The target is a cystatin domain-containing protein from Trichuris.

Target sequence: MLRVTALLFAFAFATSNGFLAGGWSPMDPGSEQAKEVAHKSLADRNAKTDSVYHDMLIKIVEATTQVVNGINYELKMYIGQSTCTKKDVKPEEVHSKCKLSDGDSAQKCKVNVYEQPWTNIFEVNEFSCKSATRQEALQA

Starting minibinder sequence: SQEEDIELMIQYFQQLFALILEFKAAGKKDKKAIMEKIQEALKLIEELIKKNPDYPDIEEYKAMFDYYKKEVKKL

Backbone model:
């Protein structure tokens, strides 16, 4: 279990004071905020790809944030094919309406997002994936 | 300097974001102390914004402050 002070102090690699001034800090990958960013980034990706089925979140394994004039996020997460086709379900509804398909495959992805909620800006700046197994994703 | 003030303000925003997440995860007995730290961070951010009204893009930081102040009221 990380102490709040220890969390801030443990990531003081850049500077003693400058870590929080644009430094990257860990975020609980199980938090509702991390999940929301993951779902919205997947909605963006699903809208841009030509696959028949939407992909959906399996698990976030790492999350970090950086405050600037908005919030940068970096997530490392597993995704997999959902039971929903893009014809039947809108990308933003996948996390609430769909289930993970039965299958042995997954993808491990690195995702970078810039967000300014007060201006409704949500920009997915990177979403890169490599092959993984469903077993790997579930055991992570 | 103005740049030093803005760097410090960004540090307080970072602390504020972390404190909000800590508040949401904390048990009831710890929430009051975390909220006091949240309010202190908001006060310090506000003071730094008011001190630097002519800093380029200060209105973006003010918008960020107003957003988080509103979010904190929902806690």
């Amino acid at each position: 279990m990380l102490r709040v002070t220890a969390l801030l102090f443990a990531f003081a690699f850049a500077t003693s004071n400058g870590f929080l001034a644009g430094g990257w800090s860990p975020m609980d990958p199980g938090s509702e905020q991390a999940k929301e960013v993951a779902h919205k980034s997947l909605a963006d990706r699903n809208a841009k790809t030509d696959s028949v089925y939407h992909d959906m979140l399996i698990k976030i394994v790492e999350a970090t944030t950086q405050v600037v004039n908005g919030i940068n996020y970096e997530l490392k997460m597993y995704i997999g094919q959902s039971t929903c086709t893009k014809k039947d379900v809108k990308p933003e509804e996948v996390h609430s309406k769909c289930k993970l398909s039965d299958g042995d495959s997954a993808q491990k992805c690195k995702v970078n997002v810039y967000e300014q909620p007060w201006t409704n800006i949500f920009e997915v700046n990177e979403f890169s994936c490599k092959s993984a197994t469903r077993q790997e994703a579930l055991q992570a | 300097s103005q740049e030093e003030d803005i760097e410090l303000m960004i540090q307080y925003f970072q602390q504020l974001f972390a404190l909000i997440l800590e508040f949401k995860a904390a048990g009831k007995k710890d929430k009051k102390a975390i909220m006091e730290k949240i309010q202190e961070a908001l006060k310090l951010i506000e003071e730094l914004i008011k001190k630097n009204p002519d800093y380029p893009d200060i209105e973006e930081y003010k918008a960020m402050f107003d957003y988080y102040k509103k979010e904190v009221k929902k806690l």

All structures and binding effects described here are computed, not measured.

## Variant 1: E7Q/F17L

In the binder's first helix, Glu7 has no steady contact, while Phe17 rests on target Met27, Thr65, Ile71 and Tyr73. Does E7Q/F17L improve predicted binding?

No; it is neither better nor worse. The binder shifts, with Gln7 meeting target Ala12 and Leu17 keeping only Ile71. Fresh contacts, from binder Phe13 to target Val67 and binder Met64 to target Gly70, may offset the lost ring. The starting design remains the parent sequence, the best so far and the basis for the next variant.

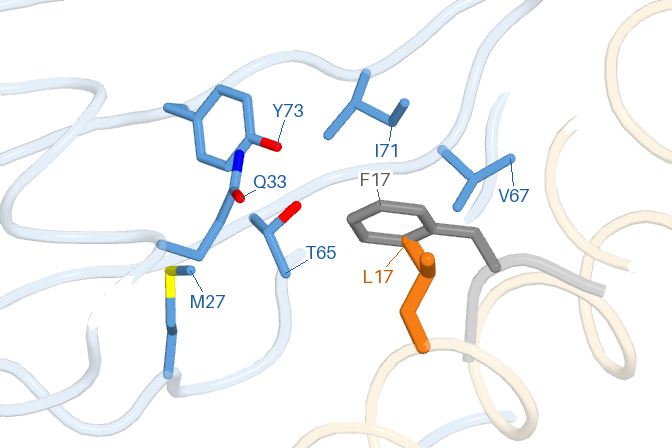
F17L near target Met27, Thr65, Ile71 and Tyr73, with the old side chain gray, the new one orange and target residues blue. Each close-up shows one of several predicted models, with close polar atoms joined by dashes; the text goes by what most predictions agree on, which may be fewer bonds.

## Variant 2: Q14M/F17M

Binder Gln14 hydrogen-bonds to target Ser25 and the Gly23 backbone and lies against Val67. Phe17 sits a turn further along. Is Q14M/F17M predicted to help, or is it a liability?

It's a serious liability, and no reliable pose emerges. Methionine replaces neither an amide's hydrogen bonds nor a ring's flat surface, and either loss could matter.

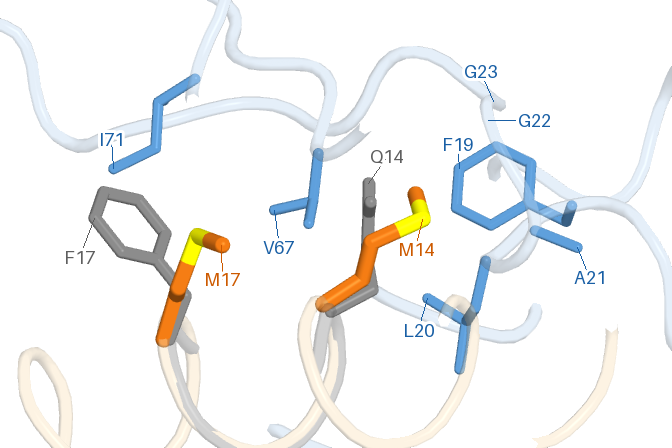
Q14M/F17M overlaid on the parent's pose, near target Gly23, Val67 and Ile71.

## Variant 3: E7I/M64V

Binder Met64, in the third helix, nestles against target Val67 and Trp118, while Glu7 has no regular partner. Is E7I/M64V a predicted upgrade over the parent sequence?

No, it's a steep downgrade, with no convincing placement on the target. Short, branched valine may lack methionine's reach, though the isoleucine could also contribute.

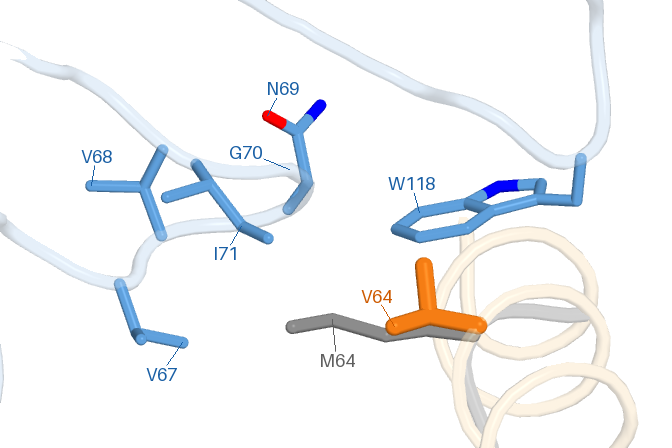
M64V superimposed on the parent's pose, beside target Val67 and Trp118.

## Variant 4: L21K/E22R

Binder Leu21, in the first helix, touches target Met27 and Gln33; its neighbor Glu22 holds no steady contact. Is L21K/E22R a predicted gain, loss or wash?

A large loss, leaving the pose uncertain. A charge may be unwelcome against the greasy Met27, and the added arginine may compound the problem.

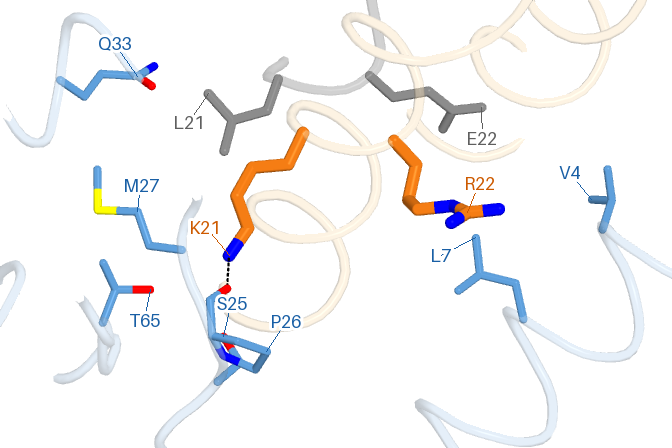
L21K/E22R near target Val4, Leu7, Met27 and Gln33.

## Variant 5: Q14E/A63V

Binder Gln14 hydrogen-bonds to target Gly23 and Ser25, and Ala63, in the third helix, just grazes target Trp118. Is Q14E/A63V predicted to bind more strongly than the parent sequence?

No, far more weakly. In a shifted pose, Glu14 touches target Gly22 and Val67 and keeps the Gly23 bond, but loses Ser25. Val63 settles against Trp118. Burying a charge in place of a neutral amide may be costly, but the valine's effect cannot be separated.

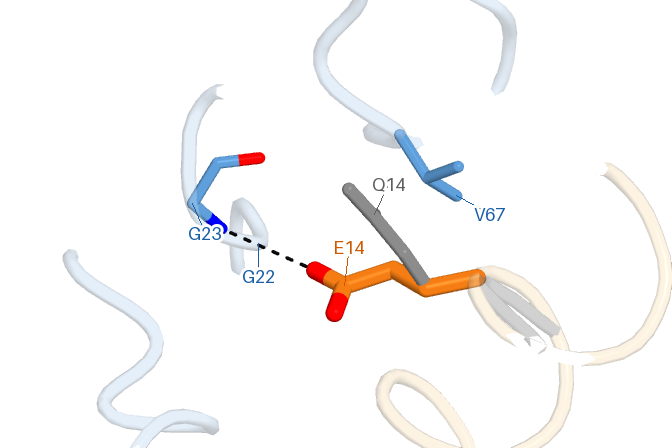
Q14E with target Gly22, Gly23 and Val67, the old binder overlaid on the new pose.

## Variant 6: M64L

Binder Met64 contacts target Val67 and Trp118. Does M64L alone represent an improvement in predicted binding?

No, a major regression, without a dependable pose. Leucine is similarly hydrophobic, so shape is the likely issue: this site seems to need methionine's slender, flexible, unbranched chain.

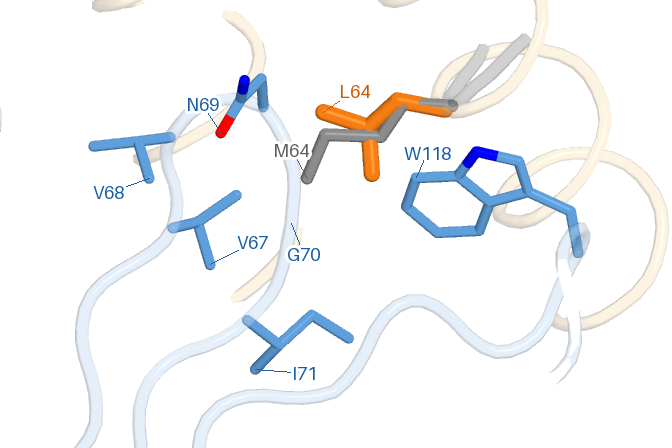
M64L beside target Val67, Gly70 and Trp118.

## Variant 7: E7K/Q11A

Neither Glu7 nor Gln11, in the binder's first helix, contacts the target consistently. Does E7K/Q11A improve predicted binding, or is it a liability?

It's a heavy liability. The pose moves, Lys7 brushes target Ala21, Ala11 finds no partner, and binder Met64 picks up target Gly70. These contacts do not explain the drop.

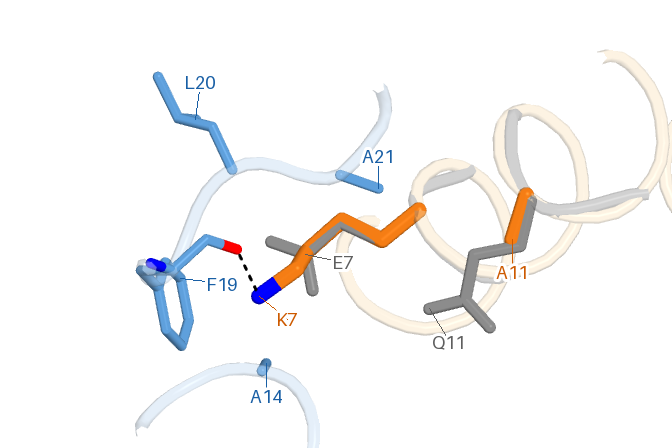
E7K/Q11A near target Phe19, Leu20 and Ala21, the old binder overlaid on the new pose.

## Variant 8: Q15V/K37E

Binder Gln15, in the first helix, and Lys37, in the second, both lack lasting target contacts. Is Q15V/K37E an upgrade in predicted binding?

No, it's a sharp downgrade, and the binder cannot be placed with confidence. No direct contact accounts for this. Valine is a poor helix former, which offers one possible explanation.

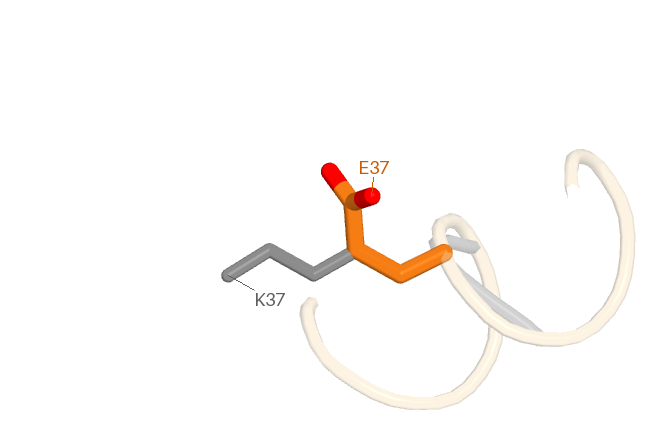
K37E overlaid on the parent's pose, with no target residue near enough to draw.

## Variant 9: E7R/M64E

Binder Glu7 has no steady partner, whereas Met64 leans on target Val67 and Trp118. Does the prediction make E7R/M64E a gain, loss or wash?

A large loss, with no trustworthy pose. A carboxylate probably suits these nonpolar neighbors poorly, although the arginine's share is unknown.

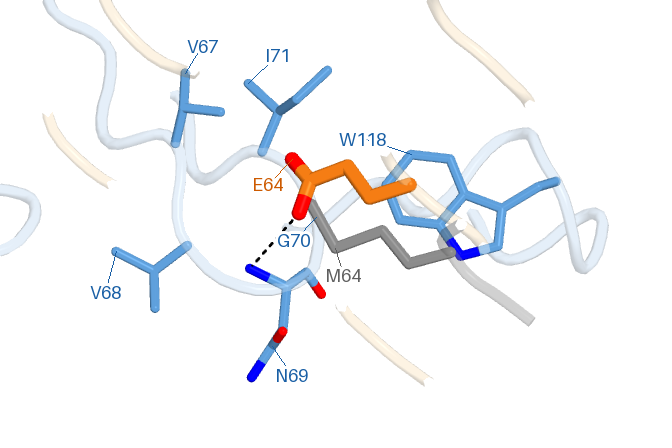
M64E near target Val67, Ile71 and Trp118.

## Variant 10: I10Y/M64H

Binder Ile10, in the first helix, rests on target Ala21, and Met64 on Val67 and Trp118. Is I10Y/M64H a stronger predicted binder than the parent sequence?

No, much weaker. The binder shifts, bringing its Phe17 onto target Val67. Tyr10 touches target Ala21 and Val68, while His64 keeps Trp118 and hydrogen-bonds to the Val68 backbone. His64 loses Val67, so the new bond may be poor compensation for methionine's fit; the bulky tyrosine could also interfere.

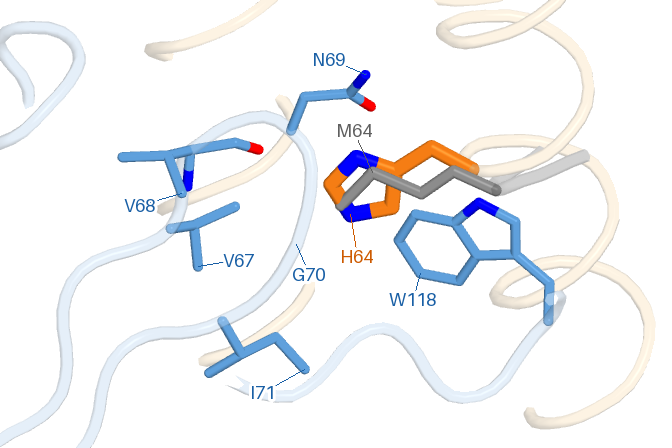
M64H with target Val67, Val68 and Trp118.

## Variant 11: L21K/Y67L

Binder Leu21 meets target Met27 and Gln33, and Tyr67, in the third helix, lies against target Pro117 and Trp118. Does L21K/Y67L represent a predicted improvement?

No, a regression. The binder adopts a different pose, where Lys21 forms salt bridges with target Glu36 and Glu115 and touches Pro117. Leu67 contacts target Asn69 and Trp118. The new charge pairs apparently fail to repay the original packing.

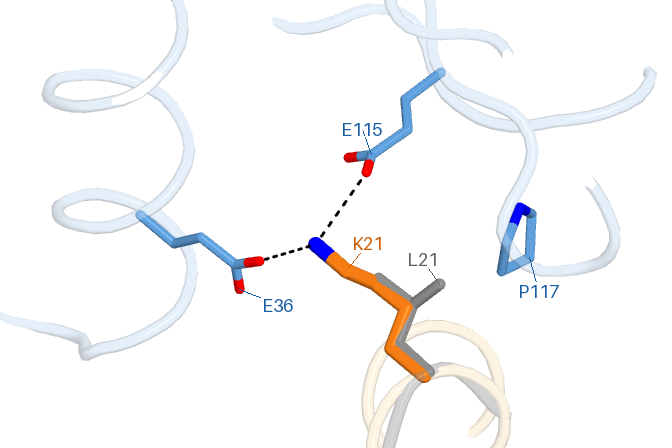
L21K with target Glu36, Glu115 and Pro117, the old binder overlaid on the new pose.

## Variant 12: E7Q/A63V

Binder Glu7 makes no consistent contact, and Ala63 only skims target Trp118. Is E7Q/A63V expected to improve binding, or is it a liability?

It's a liability. Gln7 grazes target Leu20, and Val63 presses on Trp118. Since E7Q appeared in a neutral variant and A63V in another weakened one, suspicion falls on the valine, which may strain its helix. Neither substitution is tested alone.

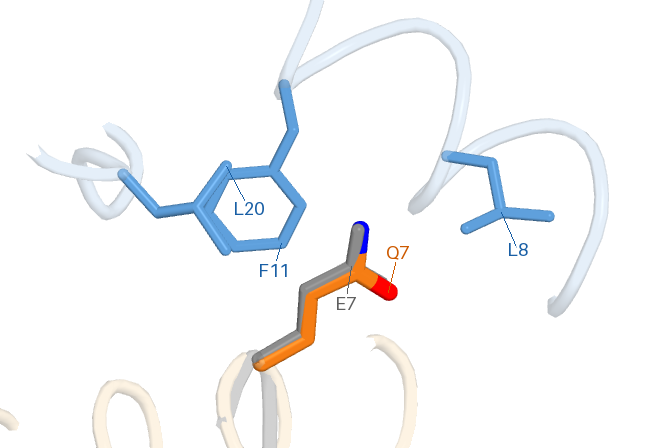
E7Q near target Leu8, Phe11 and Leu20, the old binder overlaid on the new pose.

## Variant 13: F17L/K37E

Binder Phe17 covers target Met27, Thr65, Ile71 and Tyr73, while Lys37 has no steady partner. Is F17L/K37E a predicted upgrade over the parent sequence?

Yes, it's an upgrade, and it becomes the parent sequence. In a shifted pose, Leu17 keeps Ile71, and both Glu37 and binder Glu22 form salt bridges with target Arg3. Binder Tyr12 and Phe13 gain target Val4 and Val67, respectively. Engaging the target's N-terminal helix plausibly helps, but both substitutions appeared earlier without a gain, so the benefit seems to depend on context.

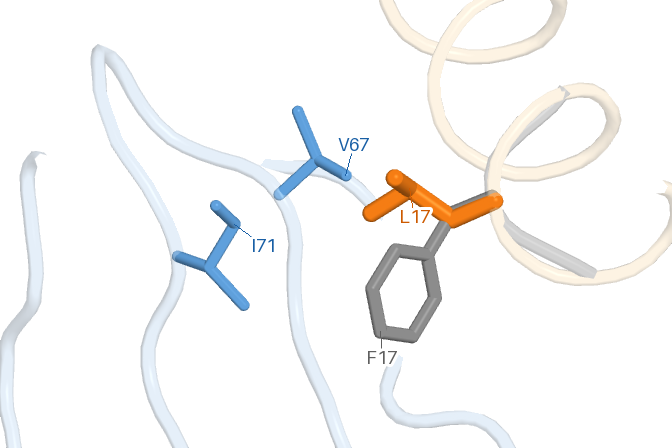
F17L with target Val67 and Ile71, the old binder overlaid on the new pose.

## Variant 14: L44S/M64V

Binder Leu44, in the second helix, barely reaches target Val4. Met64 now contacts target Val67, Asn69, Gly70 and Trp118. Is L44S/M64V a predicted gain, loss or wash?

A large loss, and no pose is credible. This fits the apparent need for methionine at 64, though serine may also loosen the binder's own helical packing.

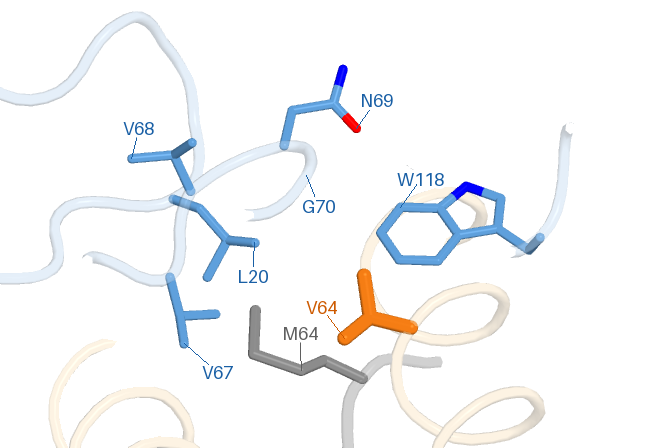
M64V near target Val67, Asn69, Gly70 and Trp118.

## Variant 15: A18D/L21F

In the binder's first helix, Ala18 has no stable contact and Leu21 now touches only target Met27. Is A18D/L21F predicted to bind more strongly than the parent sequence?

Yes, more strongly, and both substitutions carry forward. Asp18 hydrogen-bonds to target Ser25, and Phe21 spans Met27 and Gln33. Binder Gln14 trades its bond to target Gly23 for one to Thr65 and leans on Ser25, while binder Leu8 meets target Ala10. The added hydrogen bond and broader nonpolar surface may both contribute.

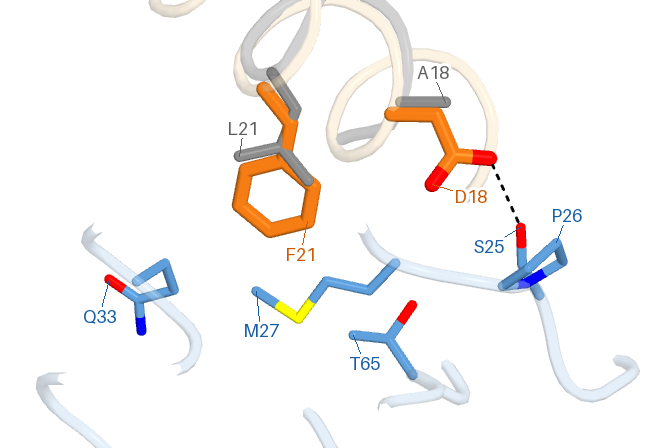
A18D/L21F with target Ser25, Met27, Gln33 and Thr65.

## Variant 16: Y68F

Binder Tyr68, in the third helix, lies against target Ile71. Does Y68F represent an improvement in predicted binding?

Yes, an improvement, and it joins the parent sequence. Yet Phe68 only brushes Ile71, binder Leu8 loses target Ala10, and binder Ile10 loosens from target Leu20 and Val67. The contacts do not explain the gain; removing a hydroxyl from nonpolar surroundings might.

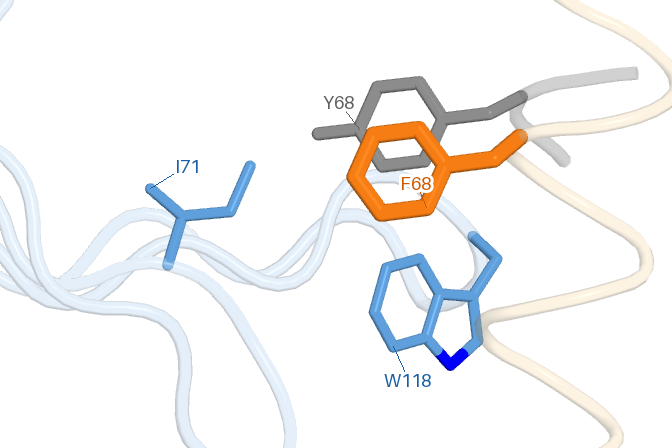
Y68F near target Ile71 and Trp118.

## Variant 17: E22R

Binder Glu22 forms a salt bridge with target Arg3. Does E22R help predicted binding, or is it a liability?

It's a liability. Arg22 finds no steady partner, binder Glu37 loses its salt bridge and hydrogen bond to Arg3, and binder Gln15 leaves target Leu7. Repulsion between the arginines probably unsettles this whole patch.

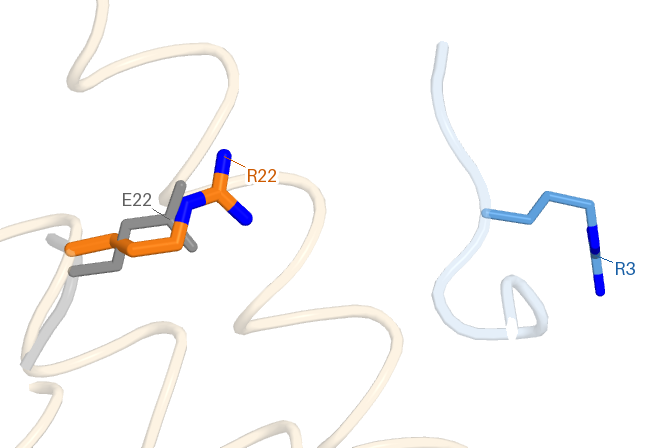
E22R beside target Arg3.

## Variant 18: E37S

Binder Glu37 touches target Leu2 and holds Arg3 through a salt bridge and a backbone hydrogen bond. Is E37S a predicted upgrade?

No, it's a sideways move, and the parent sequence keeps Glu37. Ser37 merely grazes target Arg3 and Val4. The salt bridge from position 37 thus looks dispensable, perhaps because binder Glu22 still pairs with Arg3.

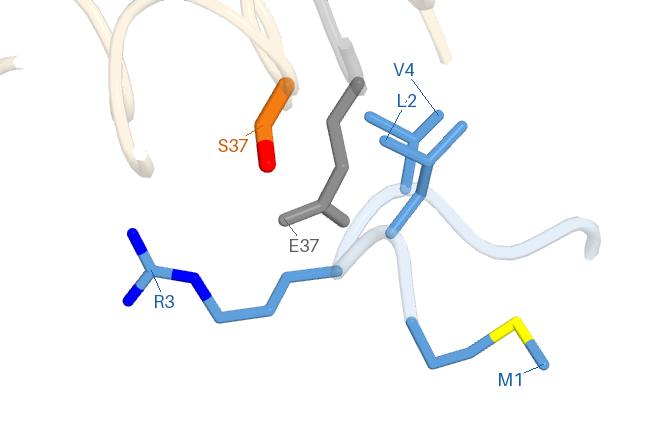
E37S near target Leu2, Arg3 and Val4.

## Variant 19: I10V/E37V

Binder Ile10 now lightly touches target Gly22, Val67 and Val68, while Glu37 engages target Leu2 and Arg3. Is I10V/E37V a predicted gain, loss or wash?

A loss. The pose shifts, with Val10 on target Ala21 and Val37 skimming Val4. Binder Tyr12, Gln15 and Glu22 lose target Val4, Leu7 and Arg3, respectively. Because serine is tolerated at 37, this wider disruption is a likelier cause than the missing carboxylate, and either valine could trigger it.

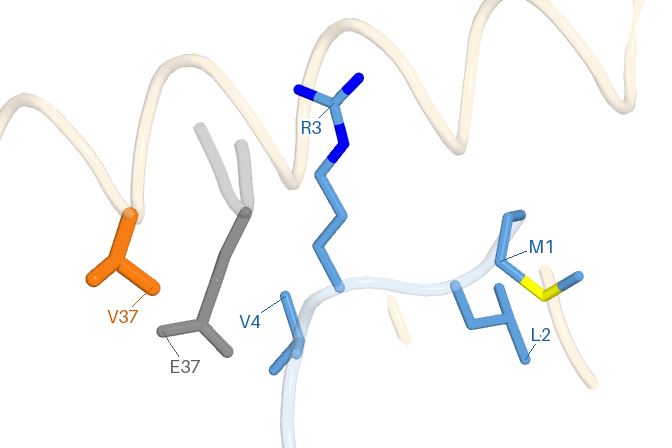
E37V near target Leu2, Arg3 and Val4.

## What the predictions favor

The best design is variant 16, carrying F17L/A18D/L21F/K37E/Y68F. Its predicted binding is far better than the starting design's, and its interface is modelled with confidence.

Final sequence: SQEEDIELMIQYFQQLLDLIFEFKAAGKKDKKAIMEEIQEALKLIEELIKKNPDYPDIEEYKAMFDYFKKEVKKL

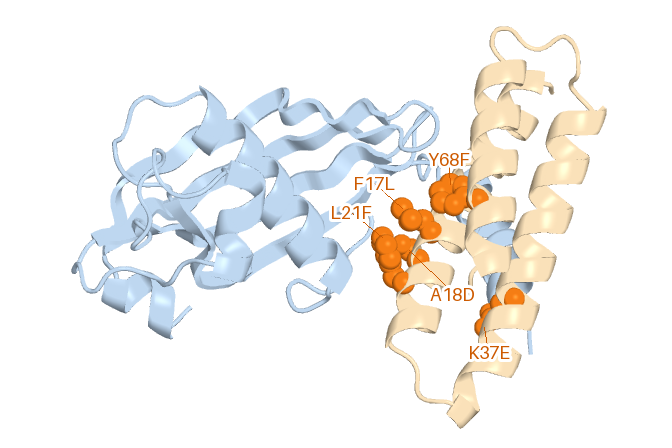
The whole final complex, with the target pale blue, the binder pale orange and side chains that differ from the start as orange spheres.

Around target Val67 and Trp118, the predictions favor methionine at binder position 64; even leucine fares far worse. Binder Tyr67 supplies a ring against target Pro117 and Trp118, Glu60 hydrogen-bonds to target Asn69, and phenylalanine is preferred to tyrosine at 68.

Along the first helix, they favor nonpolar Phe13, Leu17 and Phe21 against target Val67, Ile71 and Met27, respectively. Between these, a neutral amide at 14 hydrogen-bonds to target Thr65 and the Val67 backbone, and aspartate at 18 bonds to Ser25.

At the target's N-terminus, they favor an acid at binder position 22 facing Arg3, while 37 accepts glutamate or serine. Binder Tyr12, Gln15, Glu40 and Ala41 surround target Val4.

The clearest things to avoid are replacing Met64 and putting a positive charge at 22. Lysine at 21, valine at 63 and replacements for Gln14 also accompany weaker predicted binding, though only in paired substitutions, so those warnings are less certain.